A helical methionine lay among the hydrophobic side chains at the binding site of the target, an ABM domain-containing protein from Hyphomicrobiales. The binder was a nanobody, numbered here sequentially rather than by an antibody scheme. All structures and effects on binding were computed, and none should be taken as a laboratory observation.

Target sequence: MQSKVIELVSFSLKPSADPGAFLSDNAAVEAFCRGQEGFVSRRLSRDDNGGWVDCVEWESMEAAQAAAKAIGKAEGVGPWLAAIDMDGLAMRHLTVQAAL

Starting nanobody: QVQLVESGGGVVQPGRSLRLSCAASGSASIFGTMGWYRQAPGKQRELVASINTLSGRTNYADSVKGRFTISRDNSKNTMYLQMNSLKPEDTAVYYCYAPEFDWFNPGSPDGETYWGQGTQVTVSS

Here is the predicted structure of the unmutated complex.
């Protein structure tokens, strides 16, 4: 039985990016995720200071890795990815130890 | 798969300019470090210029600094190499390249590299 994985990504948008457009562009990422083998769930959240967190649950690390290699080619996701300030992005993959 | 198509090569006199273009597949976006290598007859392929499409950072070979400029049009998914003050030693086949994007390492490609088919640049009298 494979351990489930949480992909936790924190970031800010580029100064030139429009948060409203970013949320509209997110629909392409939602469609991508639904099509990925091993996708479980996703929550995209924002704090009051322009910080964002994308929290994705995968059935396995292999599923997360496969999605990571595929997302750059997915239809419509380019603008969403391009809005992110990659210099400040932090990403962690955590193996689920307990769940309710 | 990403497909890369180069254009803009040709035969020019020393001191003249050329602009190379590298277009990626129509709907695909290229993220990460992409750029140009060149290979002259009997020599190994060498890096000419690169640009990180997310950060905008550029690198140039010492032999082309101040003469060549790499740029990208995000809206057209196209990369350009402006080559000014061309010299006979710039004669080579120029290849564009792009890495496979990997979200786990968005600033540093860790997958396979896609190459164009090459475009010939010849600088001679």
């Amino acid at each position: 039985m494979q351990s489930k994985v949480i992909e936790l990504v924190s970031f800010s948008l580029k100064p030139s990016a429009d948060p409203g457009a970013f949320l509209s562009d997110n629909a392409a990422v939602e469609a991508f995720c639904r099509g990925q083998e091993g996708f479980v769930s996703r929550r995209l959240s924002r704090d009051d200071n322009g910080g964002w967190v994308d929290c994705v649950e995968w059935e396995s690390m292999e599923a997360a890795q496969a999605a990571a290699k595929a997302i750059g080619k997915a239809e419509g996701v380019g603008p969403w990815l391009a809005a992110i300030d990659m210099d400040g992005l932090a990403m962690r993959h955590l193996t689920v130890q307990a769940a309710l | 798969q990403v497909q890369l198509v180069e254009s803009g090569g040709g035969v020019v006199q020393p001191g003249r300019s050329l602009r190379l273009s590298c277009a990626a597949s129509g709907s695909a976006s290229i993220f990460g470090t992409m750029g140009w290598y060149r290979q002259a007859p009997g020599k190994q392929r060498e890096l000419v210029a690169s640009i990180n499409t997310l950060s905008g950072r550029t690198n140039y070979a010492d032999s082309v600094k101040g003469r060549f400029t790499i740029s990208r049009d995000n809206s057209k998914n196209t990369m350009y190499l402006q080559m000014n003050s061309l010299k006979p030693e710039d004669t080579a086949v120029y290849y564009c390249y792009a890495p496979e994007f990997d979200w786990f390492n968005p600033g540093s490609p860790d997958g396979e590299t896609y190459w164009g088919q090459g475009t010939q640049v010849t600088v001679s009298s």

That methionine, target M86, initially touched binder L54 in CDR2 and W103 and P106 in CDR3. Binder W103 reached between the target's helices and strands, flanked by F101 and F104. Binder R57, E100 and D102 formed salt bridges with target D87, K73 and K69, respectively. Each step was made on the working design, the best so far, and compared with it.

## Step 1: L54F and G107F

L54F in CDR2 and G107F in CDR3 together improved predicted binding and were kept. Binder F54 stayed against target M86, though without the leucine's backbone hydrogen bond to target K14. Binder F107 reached the same methionine, where glycine had made no stable contact. Aromatic rings pack well on methionine's polarizable sulfur, which may explain the gain, but neither mutation was tested alone.

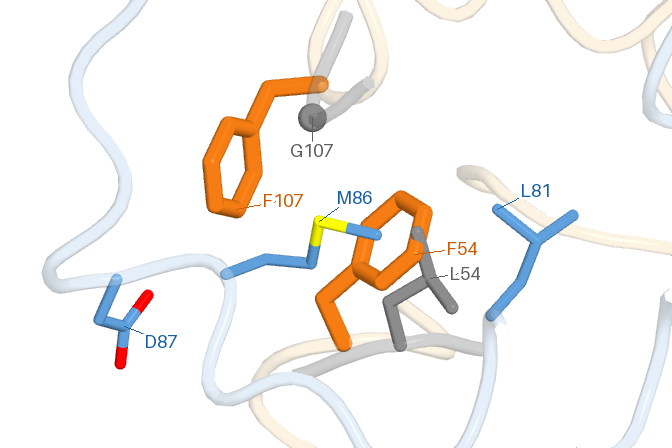
L54F and G107F beside target L81, M86 and D87, with old side chains gray, new ones orange and target residues blue. Throughout, dashed lines are the polar contacts of just the one model drawn; a bond that most other predictions lack is treated as absent in the text.

## Step 2: F101I and F107W

With F101I and F107W in CDR3, the variant ranked far lower and was discarded. It could not be placed reliably on the target. Binder F101 had rested against target I71, G72 and L81, and binder F107 against target M86. A branched isoleucine may have filled the first space poorly, or tryptophan may have crowded the second.

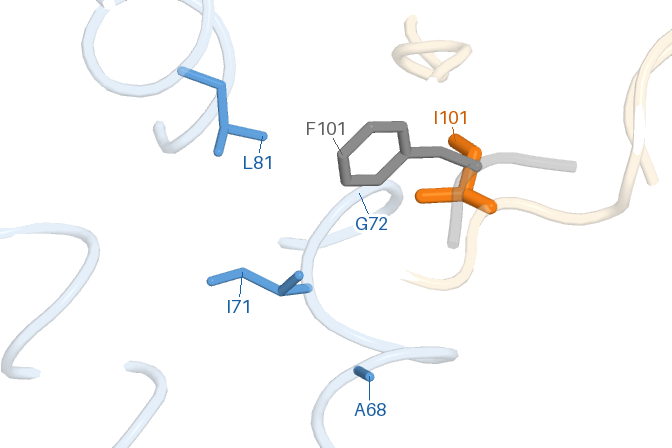
F101I with target A68, I71, G72 and L81.

## Step 3: I30V and F104R

I30V in CDR1 with F104R in CDR3 was expected to reduce affinity sharply and was rejected. No dependable binding arrangement emerged. Binder I30 had lacked a lasting contact, whereas F104 had covered target M61, A64, Q65 and A68 on a helix and M91 and H93 on a strand. Placing a charge on this largely nonpolar surface may have been costly.

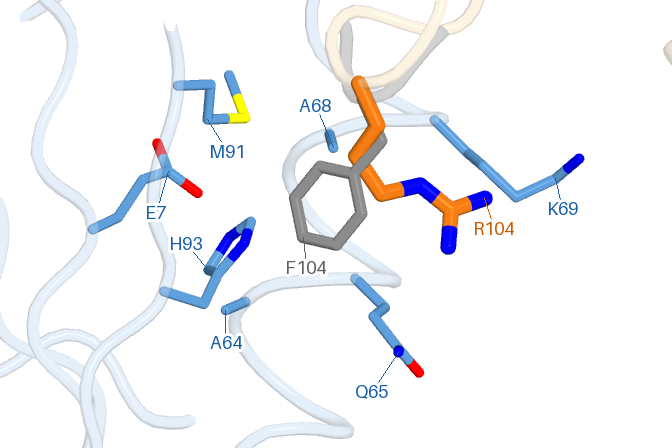
F104R near target E7, A64, Q65, A68, K69, M91 and H93.

## Step 4: S29T and F104R

Pairing S29T in CDR1 with F104R left predicted binding essentially unchanged, and the working design stood. Binder R104 kept much of the ring's footprint but lost target M61 and A64. Binder T29 gave up the serine's hydrogen bonds to target G72 and G78, and binder F31 disengaged. New contacts, from binder I30 to target G72 and binder R57 to target D87, may have compensated.

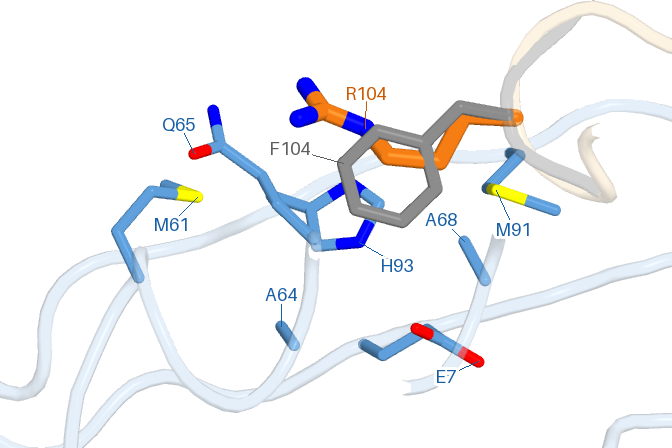
F104R among target E7, M61, A64, Q65, A68, M91 and H93.

## Step 5: A28T and F104R

A28T in CDR1 combined with F104R underperformed badly in silico and was dropped. Binder A28 had only grazed target G72 and K73, and the variant gave no trustworthy complex. Arginine at 104 was common to this loss and that of step 3, suggesting a precarious fit, although the contacts did not explain why step 4 tolerated it.

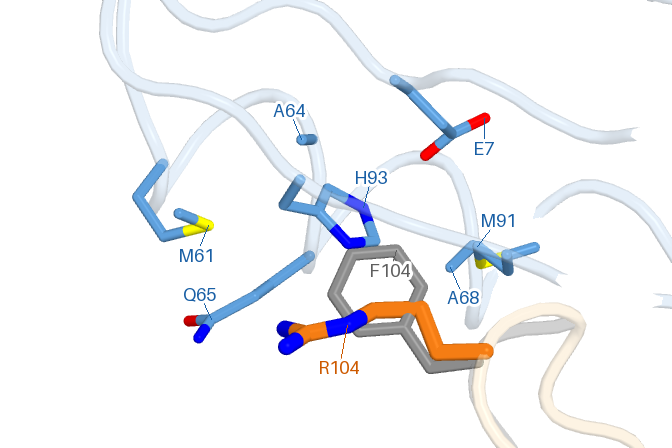
F104R alongside target E7, M61, A64, Q65, A68, M91 and H93.

## Step 6: S55T and P99I

S55T in CDR2 with P99I in CDR3 ranked higher, and both entered the working design. Neither original residue had a persistent contact; afterward binder T55 only brushed target D87, and binder I99 remained unengaged. The benefit was probably indirect, perhaps through altered loop shape. Binder I30 replaced S29 as the backbone partner of target G72, while binder F54 gained a contact with target L81 and binder F31 lost its own.

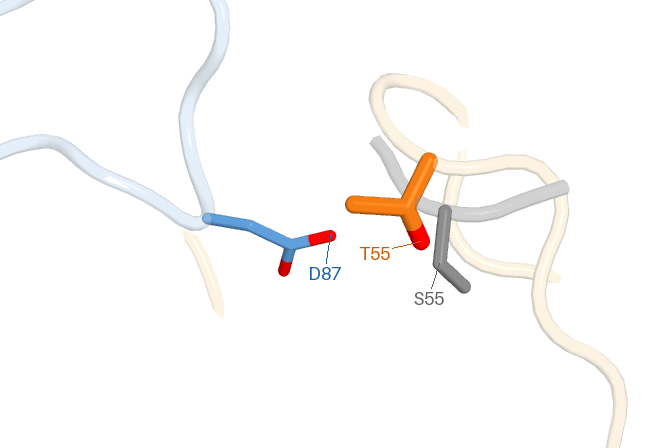
S55T next to target D87.

## Step 7: T55H and F104V

Together, T55H and F104V were predicted to be harmful and were not retained. Binder H55 settled against target D87, but binder V104 reached only target A68 and M91. Valine was probably too short to span the surface between helix and strand that phenylalanine had covered.

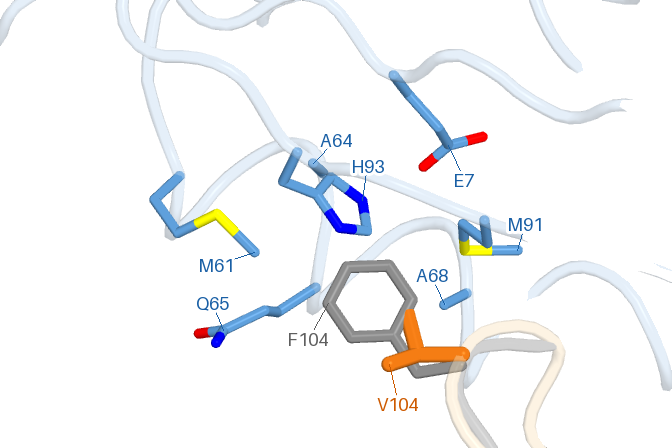
F104V with target E7, M61, A64, Q65, A68, M91 and H93.

## Step 8: S29D and F104Y

S29D with F104Y reduced predicted binding, so the working design stayed. Binder D29, like the serine, merely skimmed target G72 and K73. Binder Y104 gained hydrogen bonds to target H93 and the backbone of target Q65, but lost target A64. Those bonds may not have repaid the cost of stripping water from the hydroxyl.

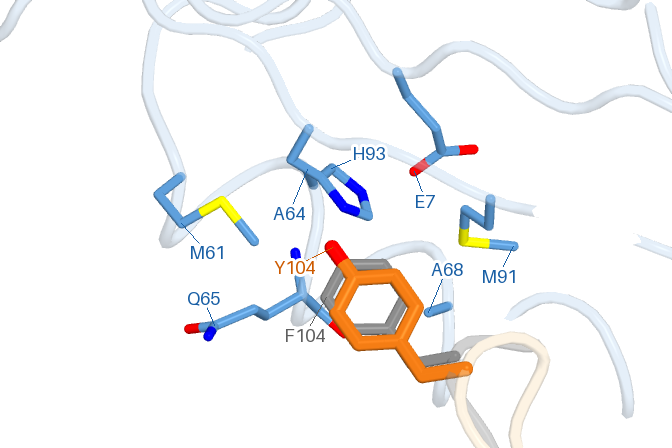
F104Y beside target E7, M61, A64, Q65, A68, M91 and H93.

## Step 9: R57Y, F104L and P106F

The combination of R57Y, F104L and P106F was predicted to be harmless but no better, and was not adopted. Binder Y57 replaced the salt bridge to target D87 with a hydrogen bond and packing. Binder L104 lost target M61 and A64, while binder F106 added target L89 to the proline's M86 contact and binder F107 left that methionine. Gains and losses appeared to cancel.

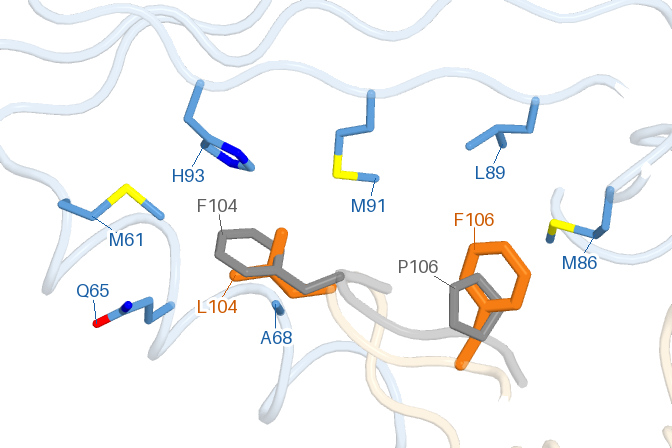
F104L and P106F with target M61, Q65, A68, M86, L89, M91 and H93.

## Step 10: F101S and P106S

The CDR3 pair F101S and P106S ranked much lower and was set aside. Its position on the target was uncertain. Binder F101 had lain against target I71, L81 and M86, with binder P106 also on that methionine. Small, polar serines presumably left this hydrophobic surface uncovered, and removing proline may have loosened the loop.

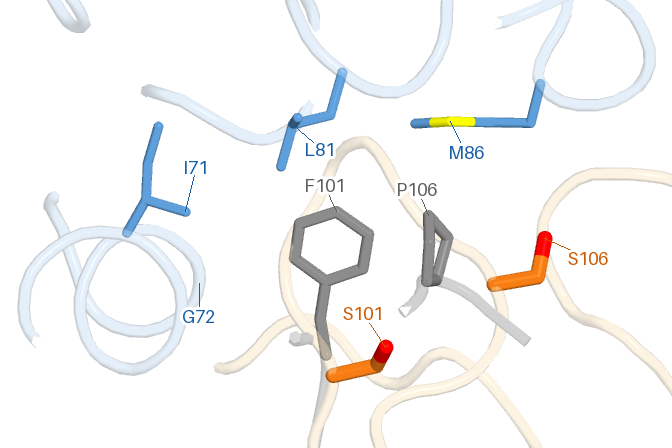
F101S and P106S, laid onto the earlier design's pose, with target I71, G72, L81 and M86.

## Step 11: A28T and I30V

A28T and I30V in CDR1 were jointly expected to enhance affinity and were carried forward. Binder T28 stayed peripheral, lightly touching target G72 and E75. Binder V30 preserved the backbone hydrogen bond to target G72 and exchanged target G78 for L81, possibly a better hydrophobic partner. This pointed toward F104R as the problem in steps 3 and 5, though the working design had since changed.

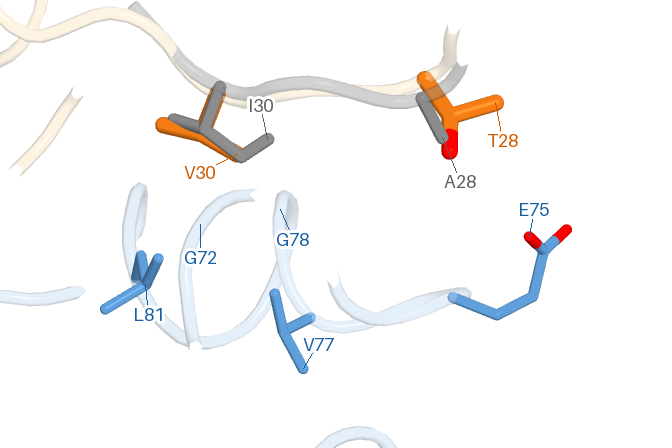
I30V and A28T near target G72, E75, V77, G78 and L81.

## Step 12: R57E and F104L

A variant carrying R57E and F104L underperformed in silico and was rejected. Reversing the charge at binder position 57 removed the salt bridge to target D87, which would tend to repel glutamate. Binder L104 again missed target M61 and A64, and binder P106 lost target M86. Leucine had been tolerated in step 9, so either the reversal or a lack of compensating contacts may have mattered.

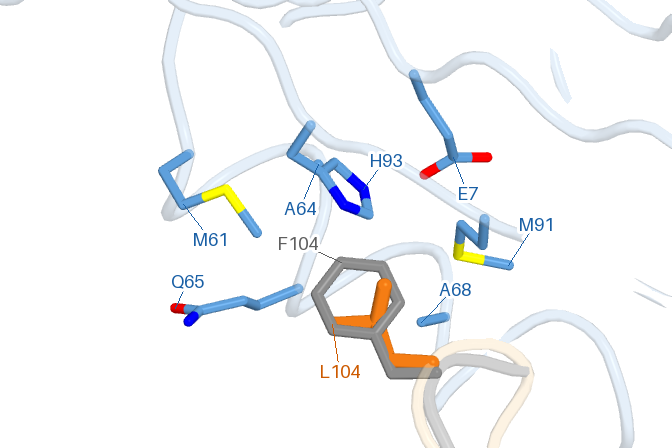
F104L among target E7, M61, A64, Q65, A68, M91 and H93.

## Step 13: S29T and F101L

After S29T and F101L, predicted binding was reduced, and the pair was dropped. Binder position 29 remained marginal. Binder L101 touched only target G72, abandoning I71, L81 and M86. Next to it, binder W103 lost target V9 and its hydrogen bond to target E7. The ring at 101 may therefore both cover hydrophobic surface and help seat the tryptophan.

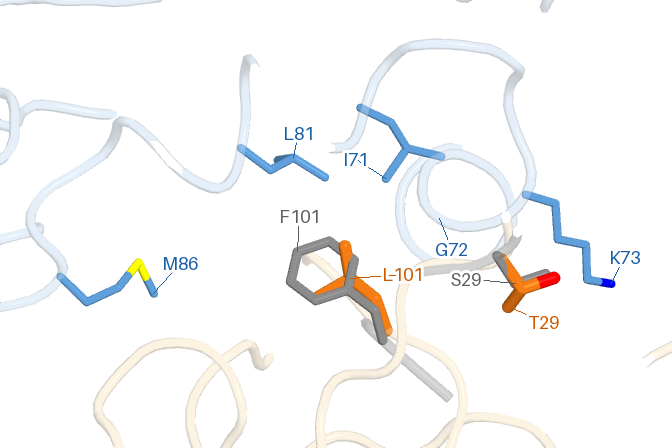
F101L and S29T with target I71, G72, K73, L81 and M86.

## Step 14: V30I and F54I

The reversion V30I, together with F54I, ranked lower and was not kept. Both binder positions lost target L81, although binder I30 still held target G72 and binder I54 still met target M86. The backbone hydrogen bond to target K14 and the salt bridge from binder R57 also disappeared. Poorer coverage of target L81 and a less settled CDR2 were plausible causes.

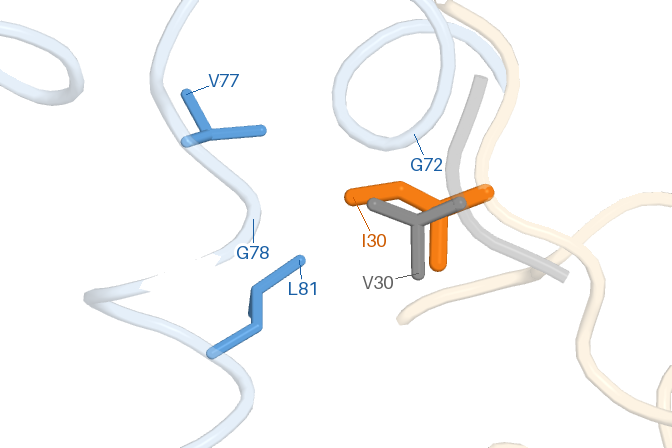
V30I beside target G72, V77, G78 and L81.

## Step 15: E100F and D102V

E100F with D102V in CDR3 was predicted to be very harmful, leaving the working design in place. The new side chains lay against target K73 and K69, respectively, but could not form the salt bridges the acids had made. Binder E112 picked up a bridge to target K73, apparently too little compensation. These lysines seemed to favor charged partners over hydrophobic ones.

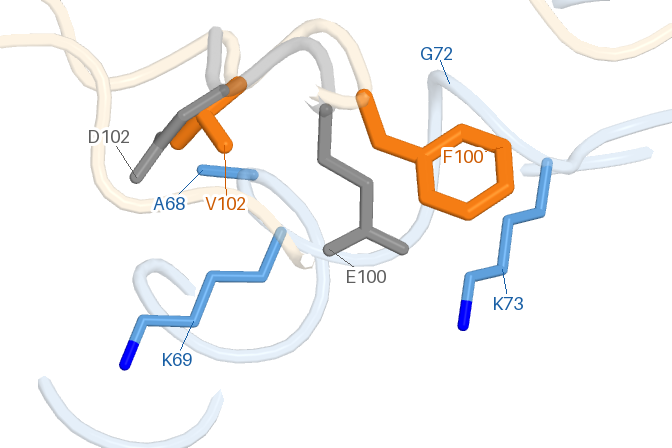
E100F and D102V with target A68, K69, G72 and K73.

## Step 16: F101N and F104H

Introducing F101N and F104H greatly reduced predicted binding, and neither was retained. No reliable complex was obtained. The binder's original phenylalanines had covered the surfaces around target L81 and M91 on either side of binder W103. Making both polar probably removed much of the hydrophobic burial that held CDR3 in place.

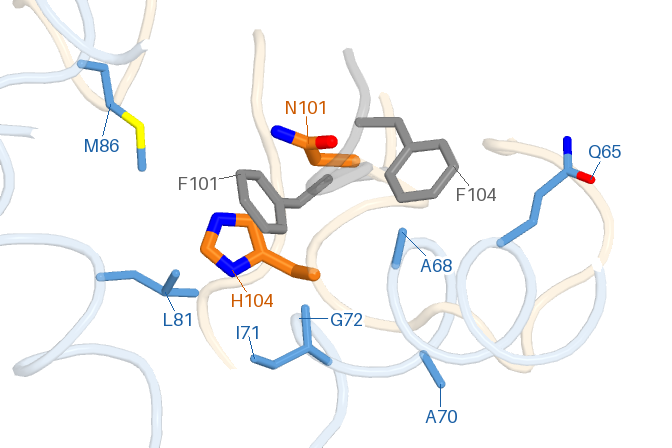
F104H and F101N, laid onto the earlier design's pose, with target Q65, A68, A70, I71, G72, L81 and M86.

## Step 17: T28V and F107Y

T28V with F107Y ranked about level with the working design and did not replace it. Binder V28 remained at the fringe. Binder Y107 kept its contact with target M86 and added hydrogen bonds to that residue's backbone and to target D87, while binder V30 lost target L81. The extra bonds brought no net gain, perhaps because water could satisfy those groups equally well.

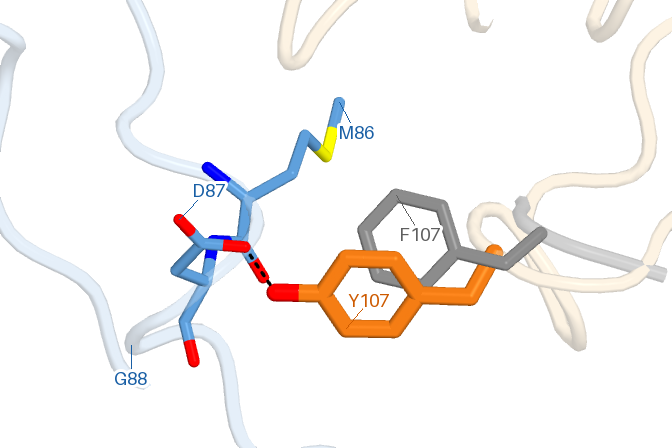
F107Y near target M86, D87 and G88.

## Step 18: S29T, N52H and P109E

S29T, N52H and P109E, one in each CDR, together outperformed the working design in silico and were adopted. Binder T29 only grazed target G72 and K73, as serine had, and binder positions 52 and 109 had no consistent target contact before or after. The contacts did not explain the improvement.

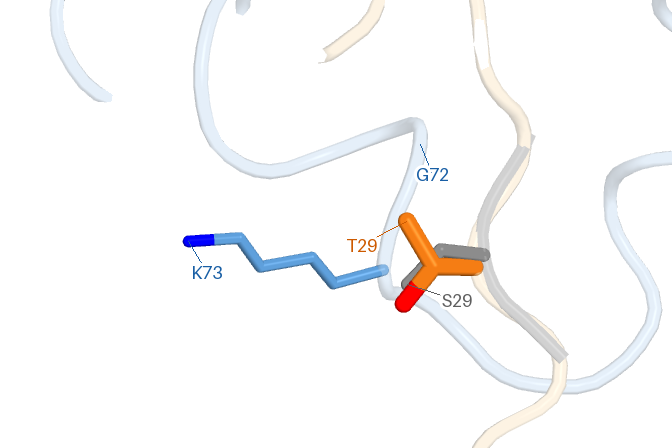
S29T beside target G72 and K73.

## Step 19: F54Y, W103Y and F104H

F54Y, W103Y and F104H were together expected to reduce affinity substantially and were discarded. Binder Y54 kept its packing but lost the backbone hydrogen bond to target K14. Binder Y103 lost target W80 and I84 and the tryptophan's hydrogen bond to target E7. Binder H104 bonded to target E7 and H93 but no longer reached M61. Smaller, more polar rings at 103 and 104 probably filled the site less well, though no mutation was isolated.

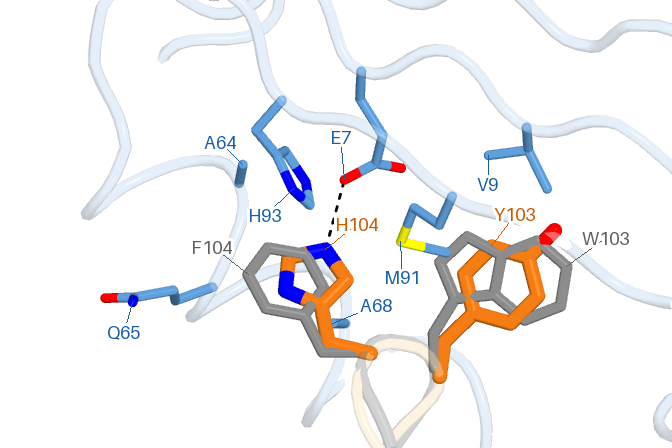
W103Y and F104H with target E7, V9, A64, Q65, A68, M91 and H93.

## The final design

The design from step 18 was the best overall and ranked far higher than the start, with a confidently predicted interface. It carried A28T, S29T, I30V, N52H, L54F, S55T, P99I, G107F and P109E.

Final nanobody: QVQLVESGGGVVQPGRSLRLSCAASGSTTVFGTMGWYRQAPGKQRELVASIHTFTGRTNYADSVKGRFTISRDNSKNTMYLQMNSLKPEDTAVYYCYAIEFDWFNPFSEDGETYWGQGTQVTVSS

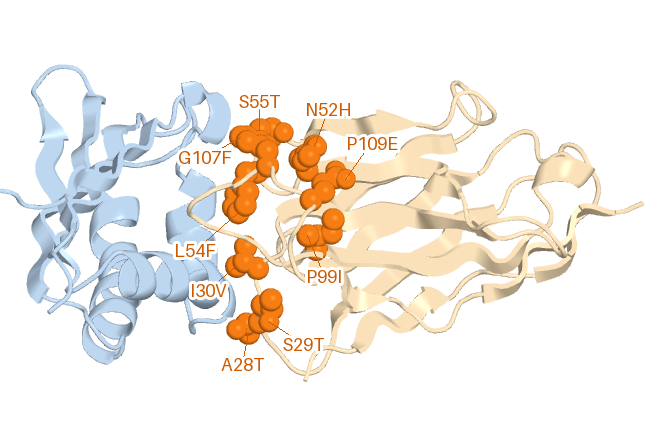
The whole final complex, with the target pale blue, the binder pale orange and side chains that differ from the start as orange spheres.

## What the predictions favored

The predictions favored an aromatic core in CDR3. Binder W103 lay among target V9, A68, W80, L81, I84, M86, L89 and M91 and hydrogen-bonded to target E7. Phenylalanine was preferred on both sides: every variant altering binder F101 ranked lower, and none altering F104 ranked higher, although these mutations always came with others.

Around that core, the favored design covered target L81 and M86 with nonpolar side chains from all three loops, namely binder V30, F54, P106 and F107. At the rim, it matched charges, with acids at binder 100 and 102 for target K73 and K69, and arginine at binder 57 for target D87. Tyrosine was tolerated at binder 57 and 107 in the combinations tried.

The predictions argued against shrinking the core rings or making them polar, replacing both acids with hydrophobic residues, and placing a negative charge opposite target D87. Added hydrogen bonds generally did not appear to make up for lost hydrophobic fit.